A binder for the UPF0125 protein F387_01061, from Gammaproteobacteria, faces a mixed chemical problem. The site combines hydrophobic side chains and backbone hydrogen-bonding groups with both acidic and basic residues, spread over strands and loops. Covering the greasy parts means finding partners for the polar ones beside them.

The target sequence: MASIKIEYVLALPEMQSQEYQILSEGTTLGAALPYFALDQKAKALIEAPVYGIFNQIVDLDYVLQAGDRIEVYRPLQIDPKTARKIRAERKKRLNSAK

The starting design, an 81-residue helical minibinder: MSEELKEIKREAEETFERQKEILEKAEANPGEHLAEIRRYFEAVEGFYEDILEATDEDDAKRLLAYLRAYAAMLSEIYKNQ

Predicted complex (target, then binder):
Amino acid sequence: MASIKIEYVLALPEMQSQEYQILSEGTTLGAALPYFALDQKAKALIEAPVYGIFNQIVDLDYVLQAGDRIEVYRPLQIDPKTARKIRAERKKRLNSAK
Amino acid sequence: MSEELKEIKREAEETFERQKEILEKAEANPGEHLAEIRRYFEAVEGFYEDILEATDEDDAKRLLAYLRAYAAMLSEIYKNQ
């Protein structure tokens, strides 16, 4: 059975914490989270957590890939003008990659 | 916007610019880890952009911690190439 190494990084204002797990290939994010003690800590600090992999937002059905780093944070309170500019640039970049 | 939030955004910009220079060097003289360097740079850029949008100081501090972590790894990958 193939295994993948996954990292969970919890960034706090004062310190970073990280935890590694070896999981079966094909494990989803949702299935993986209970193996990370840091996720319990993160959920205590973040009411409605959003998860990311290399700054890309993912849902719980995302199938983890070897070397993925799980991040957790709140969605931003954003300036609408700034958000429009950044979203437009991100959309251009994503369309170019597809 | 608070003065501390402004300082966080300033540090994020400085960090981003340093990593952009590293990417430019890596692209000018490509090694075998260029694809990995690009992946880390995209994360650095994404966290920098998230910080620019941030209105909450504590959220910005946490995002900056992620920015620093990805920037440090990008630098290490380039150095070991």
């Amino acid at each position: 059975m193939a295994s993948i190494k996954i990292e969970y990084v919890l960034a706090l204002p004062e310190m970073q914490s990280q935890e590694y797990q070896i999981l079966s290939e094909g494990t989803t994010l949702g299935a993986a989270l209970p193996y990370f003690a840091l996720d319990q800590k993160a959920k205590a600090l973040i009411e409605a957590p959003v998860y990311g992999i290399f700054n890309q937002i993912v849902d719980l059905d995302y199938v983890l890939q070897a070397g993925d780093r799980i991040e957790v944070y709140r969605p931003l309170q954003i300036d609408p003008k700034t958000a429009r500019k950044i979203r437009a640039e991100r959309k251009k970049r994503l369309n170019s990659a597809k | 916007m608070s003065e501390e939030l402004k300082e966080i955004k300033r540090e994020a910009e400085e960090t981003f610019e340093r990593q952009k220079e590293i990417l430019e060097k890596a692209e000018a003289n490509p090694g075998e880890h260029l694809a990995e360097i690009r992946r880390y740079f995209e994360a650095v850029e994404g966290f920098y952009e998230d910080i620019l949008e941030a209105t909450d100081e504590d959220d910005a501090k946490r995002l900056l911690a992620y920015l620093r972590a990805y920037a440090a790894m990008l630098s290490e990958i380039y150095k070991n190439q």

All structures and effects described here were computed, with none measured by experiment.

In the starting model, the binder's helix 2 gathered R39, Y40 and A43 around target F54, while helix 3 laid Y66 and Y70 against the target's strands. Binder D56 and D59 formed salt bridges with target R74. Each variant was made from the baseline, meaning the best design up to that point.

## A65Y, Y66F and Y70I

The complex bearing A65Y, Y66F and Y70I was predicted to be about as tight as the starting one. Originally, A65 touched target A11, and both tyrosines hydrogen-bonded to the target's backbone. The mutated helix 3 sat elsewhere, with Y65 against target L12, P13 and L76, F66 against L76, I78 and I86, and I70 against I78 and D79. New packing may have offset the lost hydrogen bonds. The baseline stayed unchanged.

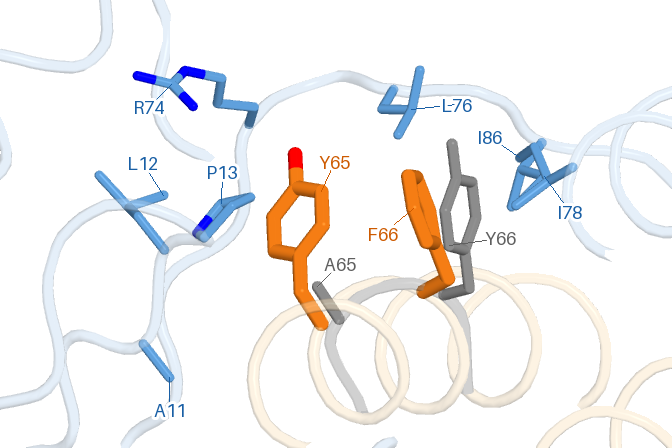
Y66F and A65Y near target P13, L76 and I78, with the old binder laid onto the new pose, old side chains in gray, new ones in orange and target residues in blue. Only one of the repeated predictions is pictured each time, with dashes for its possible hydrogen bonds; a bond that most other predictions lack is treated as absent in the text.

## E45S

The E45S variant was expected to bind about as strongly as the baseline, and was not kept. Serine gave up a salt bridge from helix 2 to target R93. The binder also shifted, losing its salt bridge to target R90 and a hydrogen bond to the backbone of target A11. These links apparently added little overall.

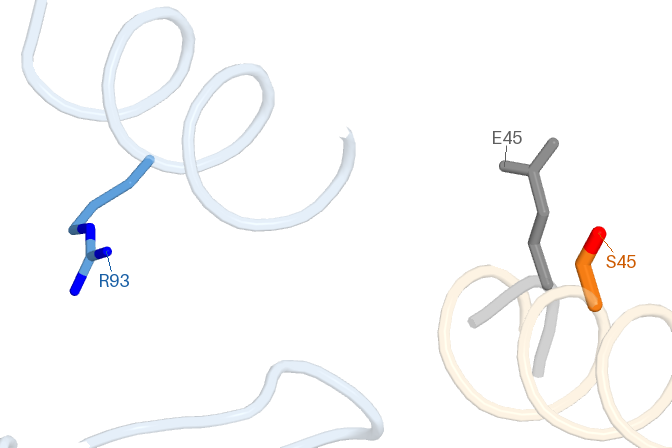
E45S beside target R93.

## Y66F

Engineered into the baseline alone, Y66F loosened predicted binding. Y66 had rested on target V9, A11, E71 and Y73 while hydrogen-bonding to the backbone of V9, A11 and V72. Phenylalanine keeps the ring but lacks the hydroxyl, and this variant could not be placed reliably. The hydroxyl probably helped anchor the original arrangement, which the earlier F66 variant had traded for another.

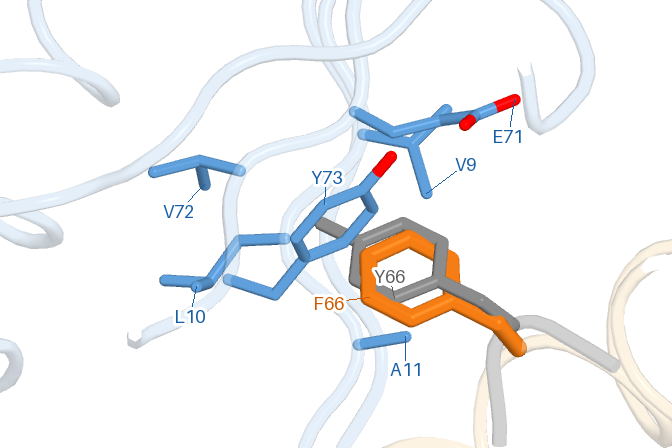
Y66F among target V9, A11, E71, V72 and Y73.

## Y40I, A43L and G46L

The bottom line on Y40I, A43L and G46L was much poorer predicted binding. On helix 2, Y40 and A43 had lain against target F54, and G46 had grazed target N55. No convincing complex emerged afterward. Two leucines may have crowded a close-fitting surface, although losing the aromatic ring could also have been responsible.

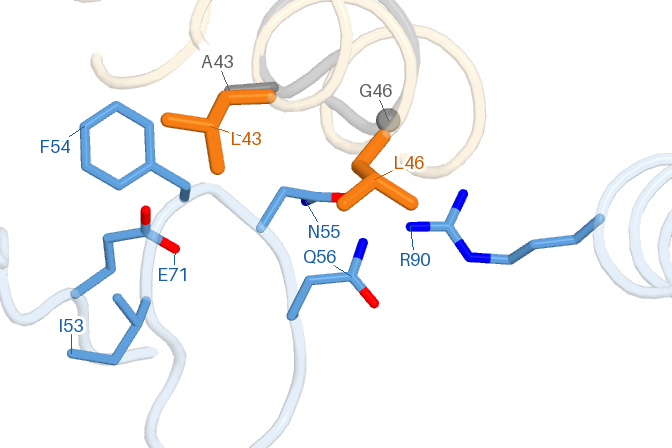
G46L and A43L, laid onto the baseline pose near target F54 and N55.

## Q19S, E49L and M73K

The binder carrying Q19S, E49L and M73K outperformed the baseline in modelled binding. E49, on helix 2, had touched target I86 and formed salt bridges with R90 and R93. Leucine instead leaned on target R93, whose hydrocarbon stem can suit a nonpolar neighbor, while binder D50 picked up a salt bridge to R90. Neither position 19 on helix 1 nor position 73 on helix 3 had a lasting target contact before or after. No single mutation could be credited, and all three entered the new baseline.

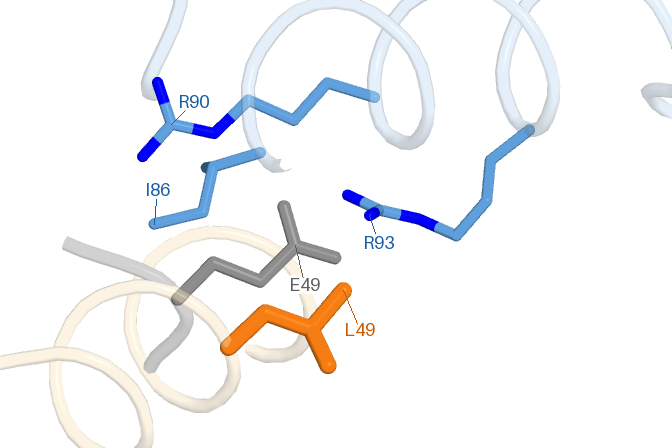
E49L with target I86, R90 and R93.

## A69I

Compared with that baseline, A69I produced roughly equivalent predicted binding. The helix 3 alanine had only brushed target Q16 and R69, whereas the larger isoleucine packed against Q16. Meanwhile, binder D50 lost its bridge to target R90. The changes may have cancelled out, or both been minor, and alanine stayed.

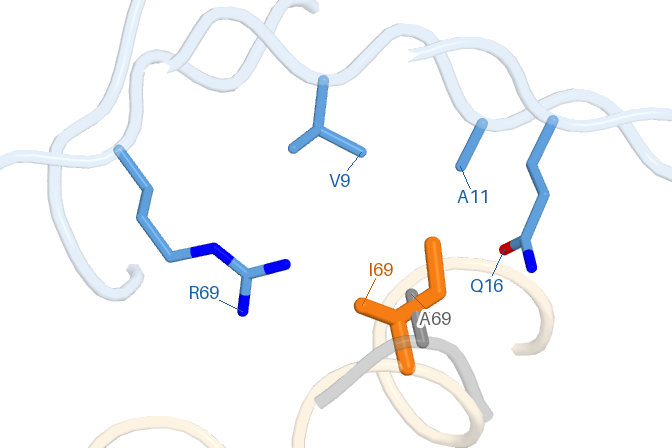
A69I near target V9, A11, Q16 and R69.

## D59A

With D59A, the complex was predicted to be looser than the baseline's. Removing this helix 3 carboxylate ended a salt bridge to target R74, and the binder docked differently, with A59 against target M15. The charge pair probably helped hold that end of the helix in place.

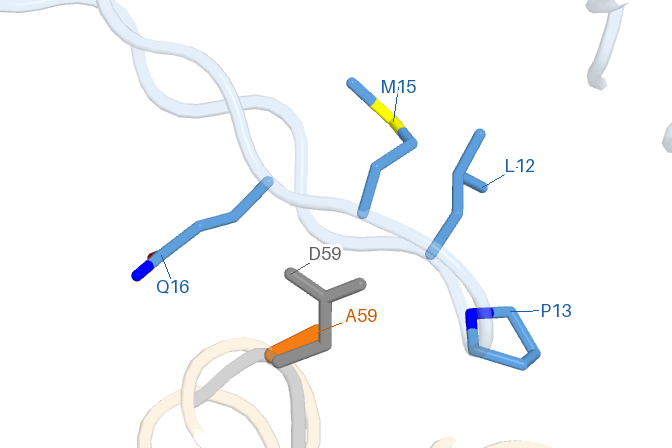
D59A near target P13 and M15, with the old binder laid onto the new pose.

## R38Y

The R38Y variant was computed to bind far more weakly than the baseline. R38, on helix 2, had sat near target K98, so removing its positive charge might have been expected to ease repulsion. Yet the tyrosine variant had no dependable placement, and the contacts did not explain why.

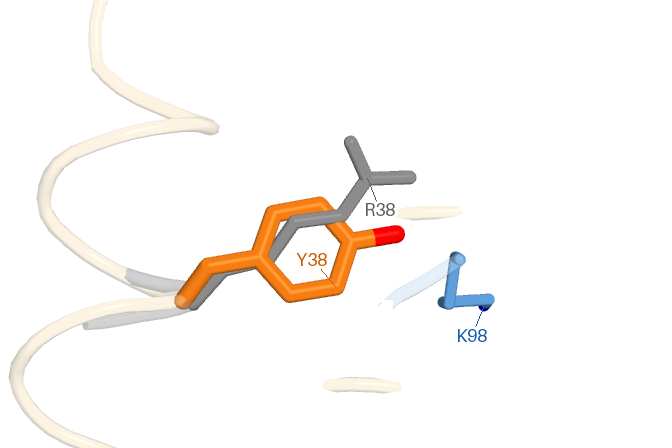
R38Y, laid onto the baseline pose beside target K98.

## R18K, E45S and A69I

Introduced together, R18K, E45S and A69I roughly preserved predicted binding. Position 18 on helix 1 stayed out of steady contact. E45 had no stable partner in this baseline, and serine merely skimmed target L94. I69 again packed against target Q16 with no evident benefit. None was carried forward.

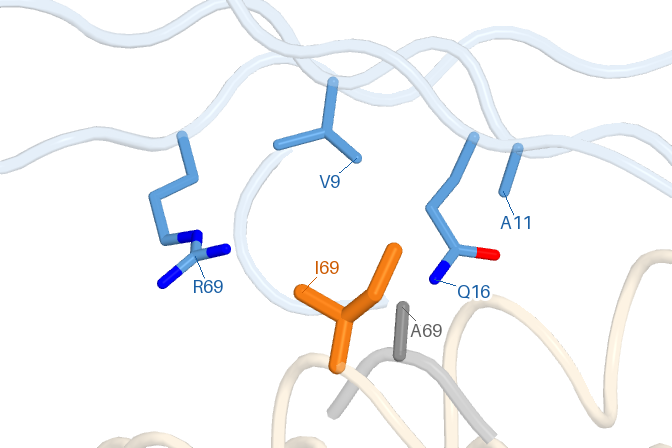
A69I with target Q16 and neighboring V9, A11 and R69.

## R38V, R39Y and D59T

For R38V, R39Y and D59T, the result was much poorer computed binding, with no well-defined complex. R39 had done two jobs, packing against target F54 and pairing with target D68. Tyrosine could not supply that salt bridge, nor could threonine replace the one from D59 to target R74. The binder also lost its arginine near target K98. Because single mutations at 38 and 59 had already hurt, the share due to R39Y was unclear.

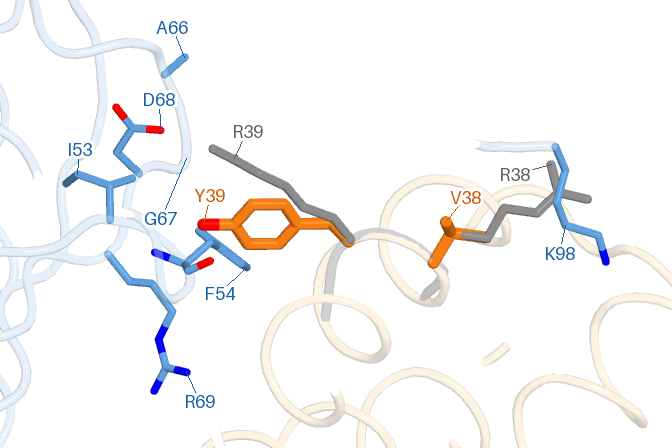
R39Y and R38V, laid onto the baseline pose near target F54, D68 and K98.

## Y70G

The binder carrying Y70G fell far short of the baseline in predicted binding. From helix 3, Y70 had nestled against target F54, R69 and E71 and hydrogen-bonded to E71. With glycine, the binder took up another position, where residue 70 scarcely reached target I78. Losing both ring and hydroxyl likely removed an anchor, and glycine may also have weakened the helix, which could help explain why the earlier variant containing I70 fared better.

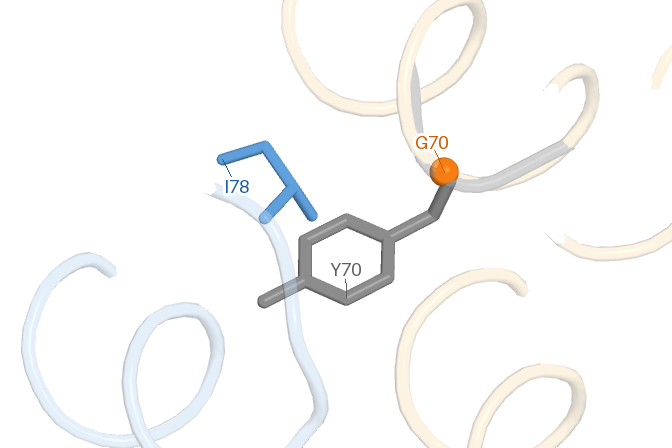
Y70G near target I78, with the old binder laid onto the new pose.

## E27Q, Y40Q and A69T

Relative to the baseline, E27Q, Y40Q and A69T produced much looser modelled binding. E27 on helix 1 had paired with target K98, Y40 had packed against target F54 and R69, and A69 had lightly touched target Q16 and R69. The variant had no trustworthy fit. Losing a charge and an aromatic surface was a plausible cause, though threonine, a poorer helix former than alanine, may have contributed.

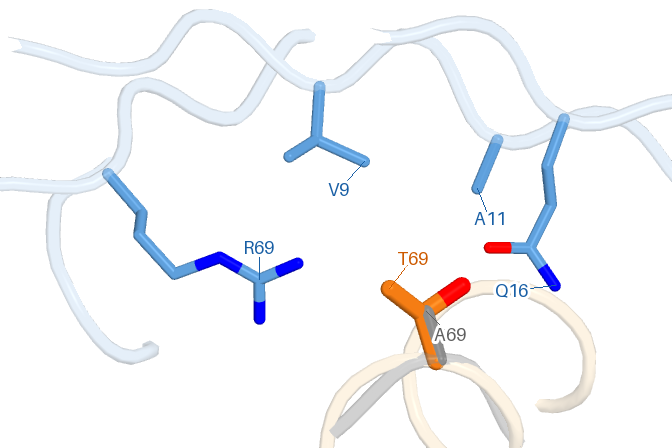
A69T, laid onto the baseline pose near target Q16 and R69.

## K73D

The complex bearing K73D was predicted to be far tighter than the baseline's. Lysine at this helix 3 position had found no steady partner, but aspartate formed a salt bridge with target R69. The binder shifted, bringing its D58 against target P13, its R62 against target A11 and its K61 into a salt bridge with target E14. In exchange, binder Y40, D50 and A65 lost their respective links to target R69, R90 and A11. Offering the target's arginine an opposite charge probably drove the gain, perhaps helped by the adjusted fit. This became the baseline.

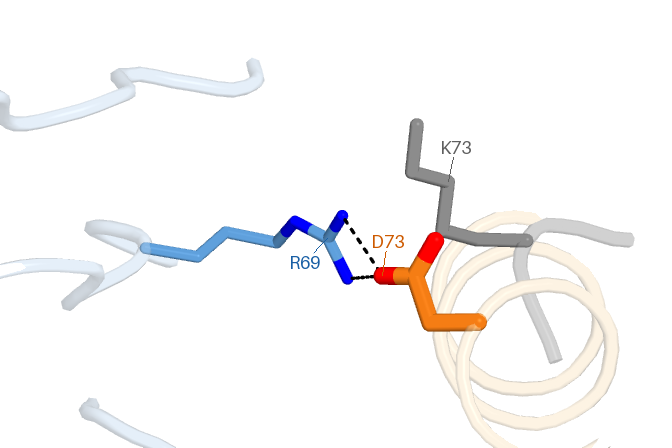
K73D beside target R69.

## Y40F, D58N and A65S

The variant with Y40F, D58N and A65S was expected to bind far more weakly than the new baseline. Y40 had lain on target F54 and D58 on target P13, while A65 only just reached target A11 and Q16. The mutations removed a hydroxyl, neutralized a charge and added a hydroxyl elsewhere. Modest as they were, no reliable complex resulted, and the old contacts offered no clear culprit.

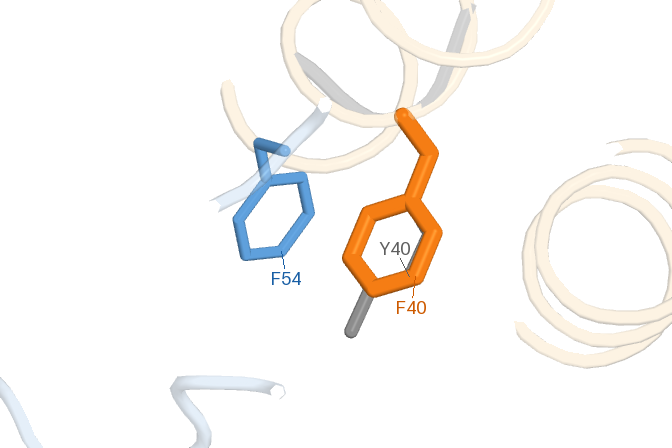
Y40F, laid onto the baseline pose beside target F54.

## R39Y, Y66F and Y70W

Built into the baseline, R39Y, Y66F and Y70W sharply loosened predicted binding and left the binder's placement uncertain. They removed the charge that paired with target D68, the hydroxyl that bonded to the backbone of target V9 and V72, and the tyrosine that bonded to target E71 and the F54 backbone. All three replacements were aromatic, suggesting that rings alone could not stand in for those polar interactions.

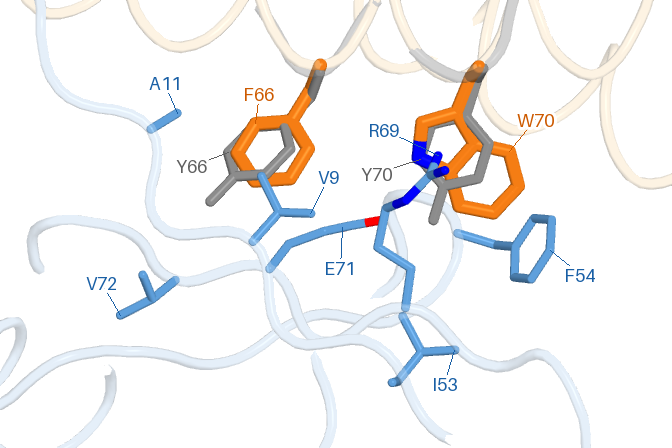
Y66F and Y70W, laid onto the baseline pose among target V9, F54, E71 and V72.

## D73W

The verdict on D73W was much poorer predicted binding. Tryptophan packed against target V9 and R69 but could not form the salt bridge. As the binder shifted, its Y40 gained a hydrogen bond to target R69 and its A65 met target A11 and L12, while the contacts recently gained by binder D58, K61 and R62 disappeared. Aspartate had now beaten both lysine and tryptophan here, suggesting that negative charge mattered more than bulk.

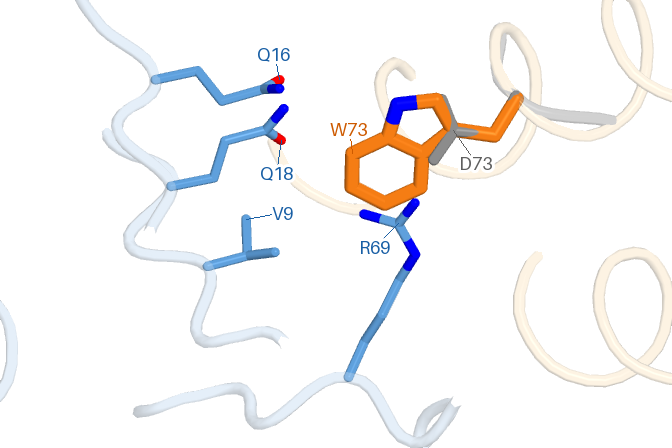
D73W near target V9 and R69, with the old binder laid onto the new pose.

## E53W, D56Q and Y70V

The binder carrying E53W, D56Q and Y70V greatly underperformed the baseline in computed binding, with no credible docking arrangement. E53 on helix 2 had lacked a steady contact in this baseline, but D56 in the following loop had paired with target R74, and Y70 had engaged target F54, R69 and E71. Glutamine lacks the charge, and valine lacks tyrosine's reach and hydroxyl. Either loss, or the added tryptophan, could have contributed.

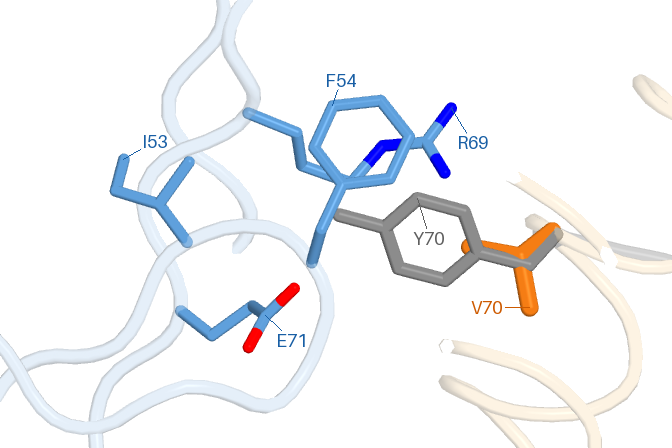
Y70V, laid onto the baseline pose near target F54, R69 and E71.

## What this target wants

The best design was the K73D variant, which differed from the start by Q19S, E49L and M73D. It had a confidently modelled interface and was predicted to bind far better than the starting design.

Its sequence: MSEELKEIKREAEETFERSKEILEKAEANPGEHLAEIRRYFEAVEGFYLDILEATDEDDAKRLLAYLRAYAADLSEIYKNQ

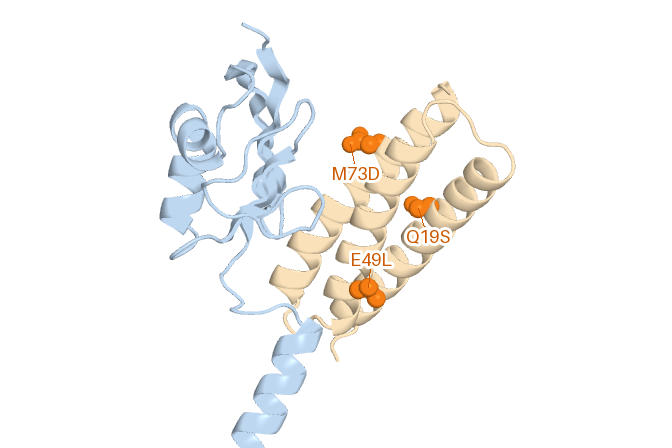
The final complex, with the target in pale blue, the binder in pale orange and side chains that differ from the start as orange spheres.

In this binding arrangement, the predictions favor tyrosines at binder positions 66 and 70, where they pack on the target's strands and hydrogen-bond to its backbone and E71. The preferred model also surrounds target F54 with binder R39, Y40 and a small A43, and meets target N55 with F47 and D50. The first three were changed only in combinations, and the last two were never tested.

Around that core, the predictions favor matched charges, most clearly aspartate at binder 73 for target R69 and at binder 59 for target R74. Binder D56, R39 and K61 extend the pattern by pairing with target R74, D68 and E14, respectively. Binder R38 is worth keeping despite its unexplained role, while serine at 45 and isoleucine at 69 appear tolerated. The changes to avoid are stripping the central tyrosines of their hydrogen bonds, replacing those paired charges with nonpolar side chains and, more tentatively, crowding helix 2 where it meets target F54 and N55.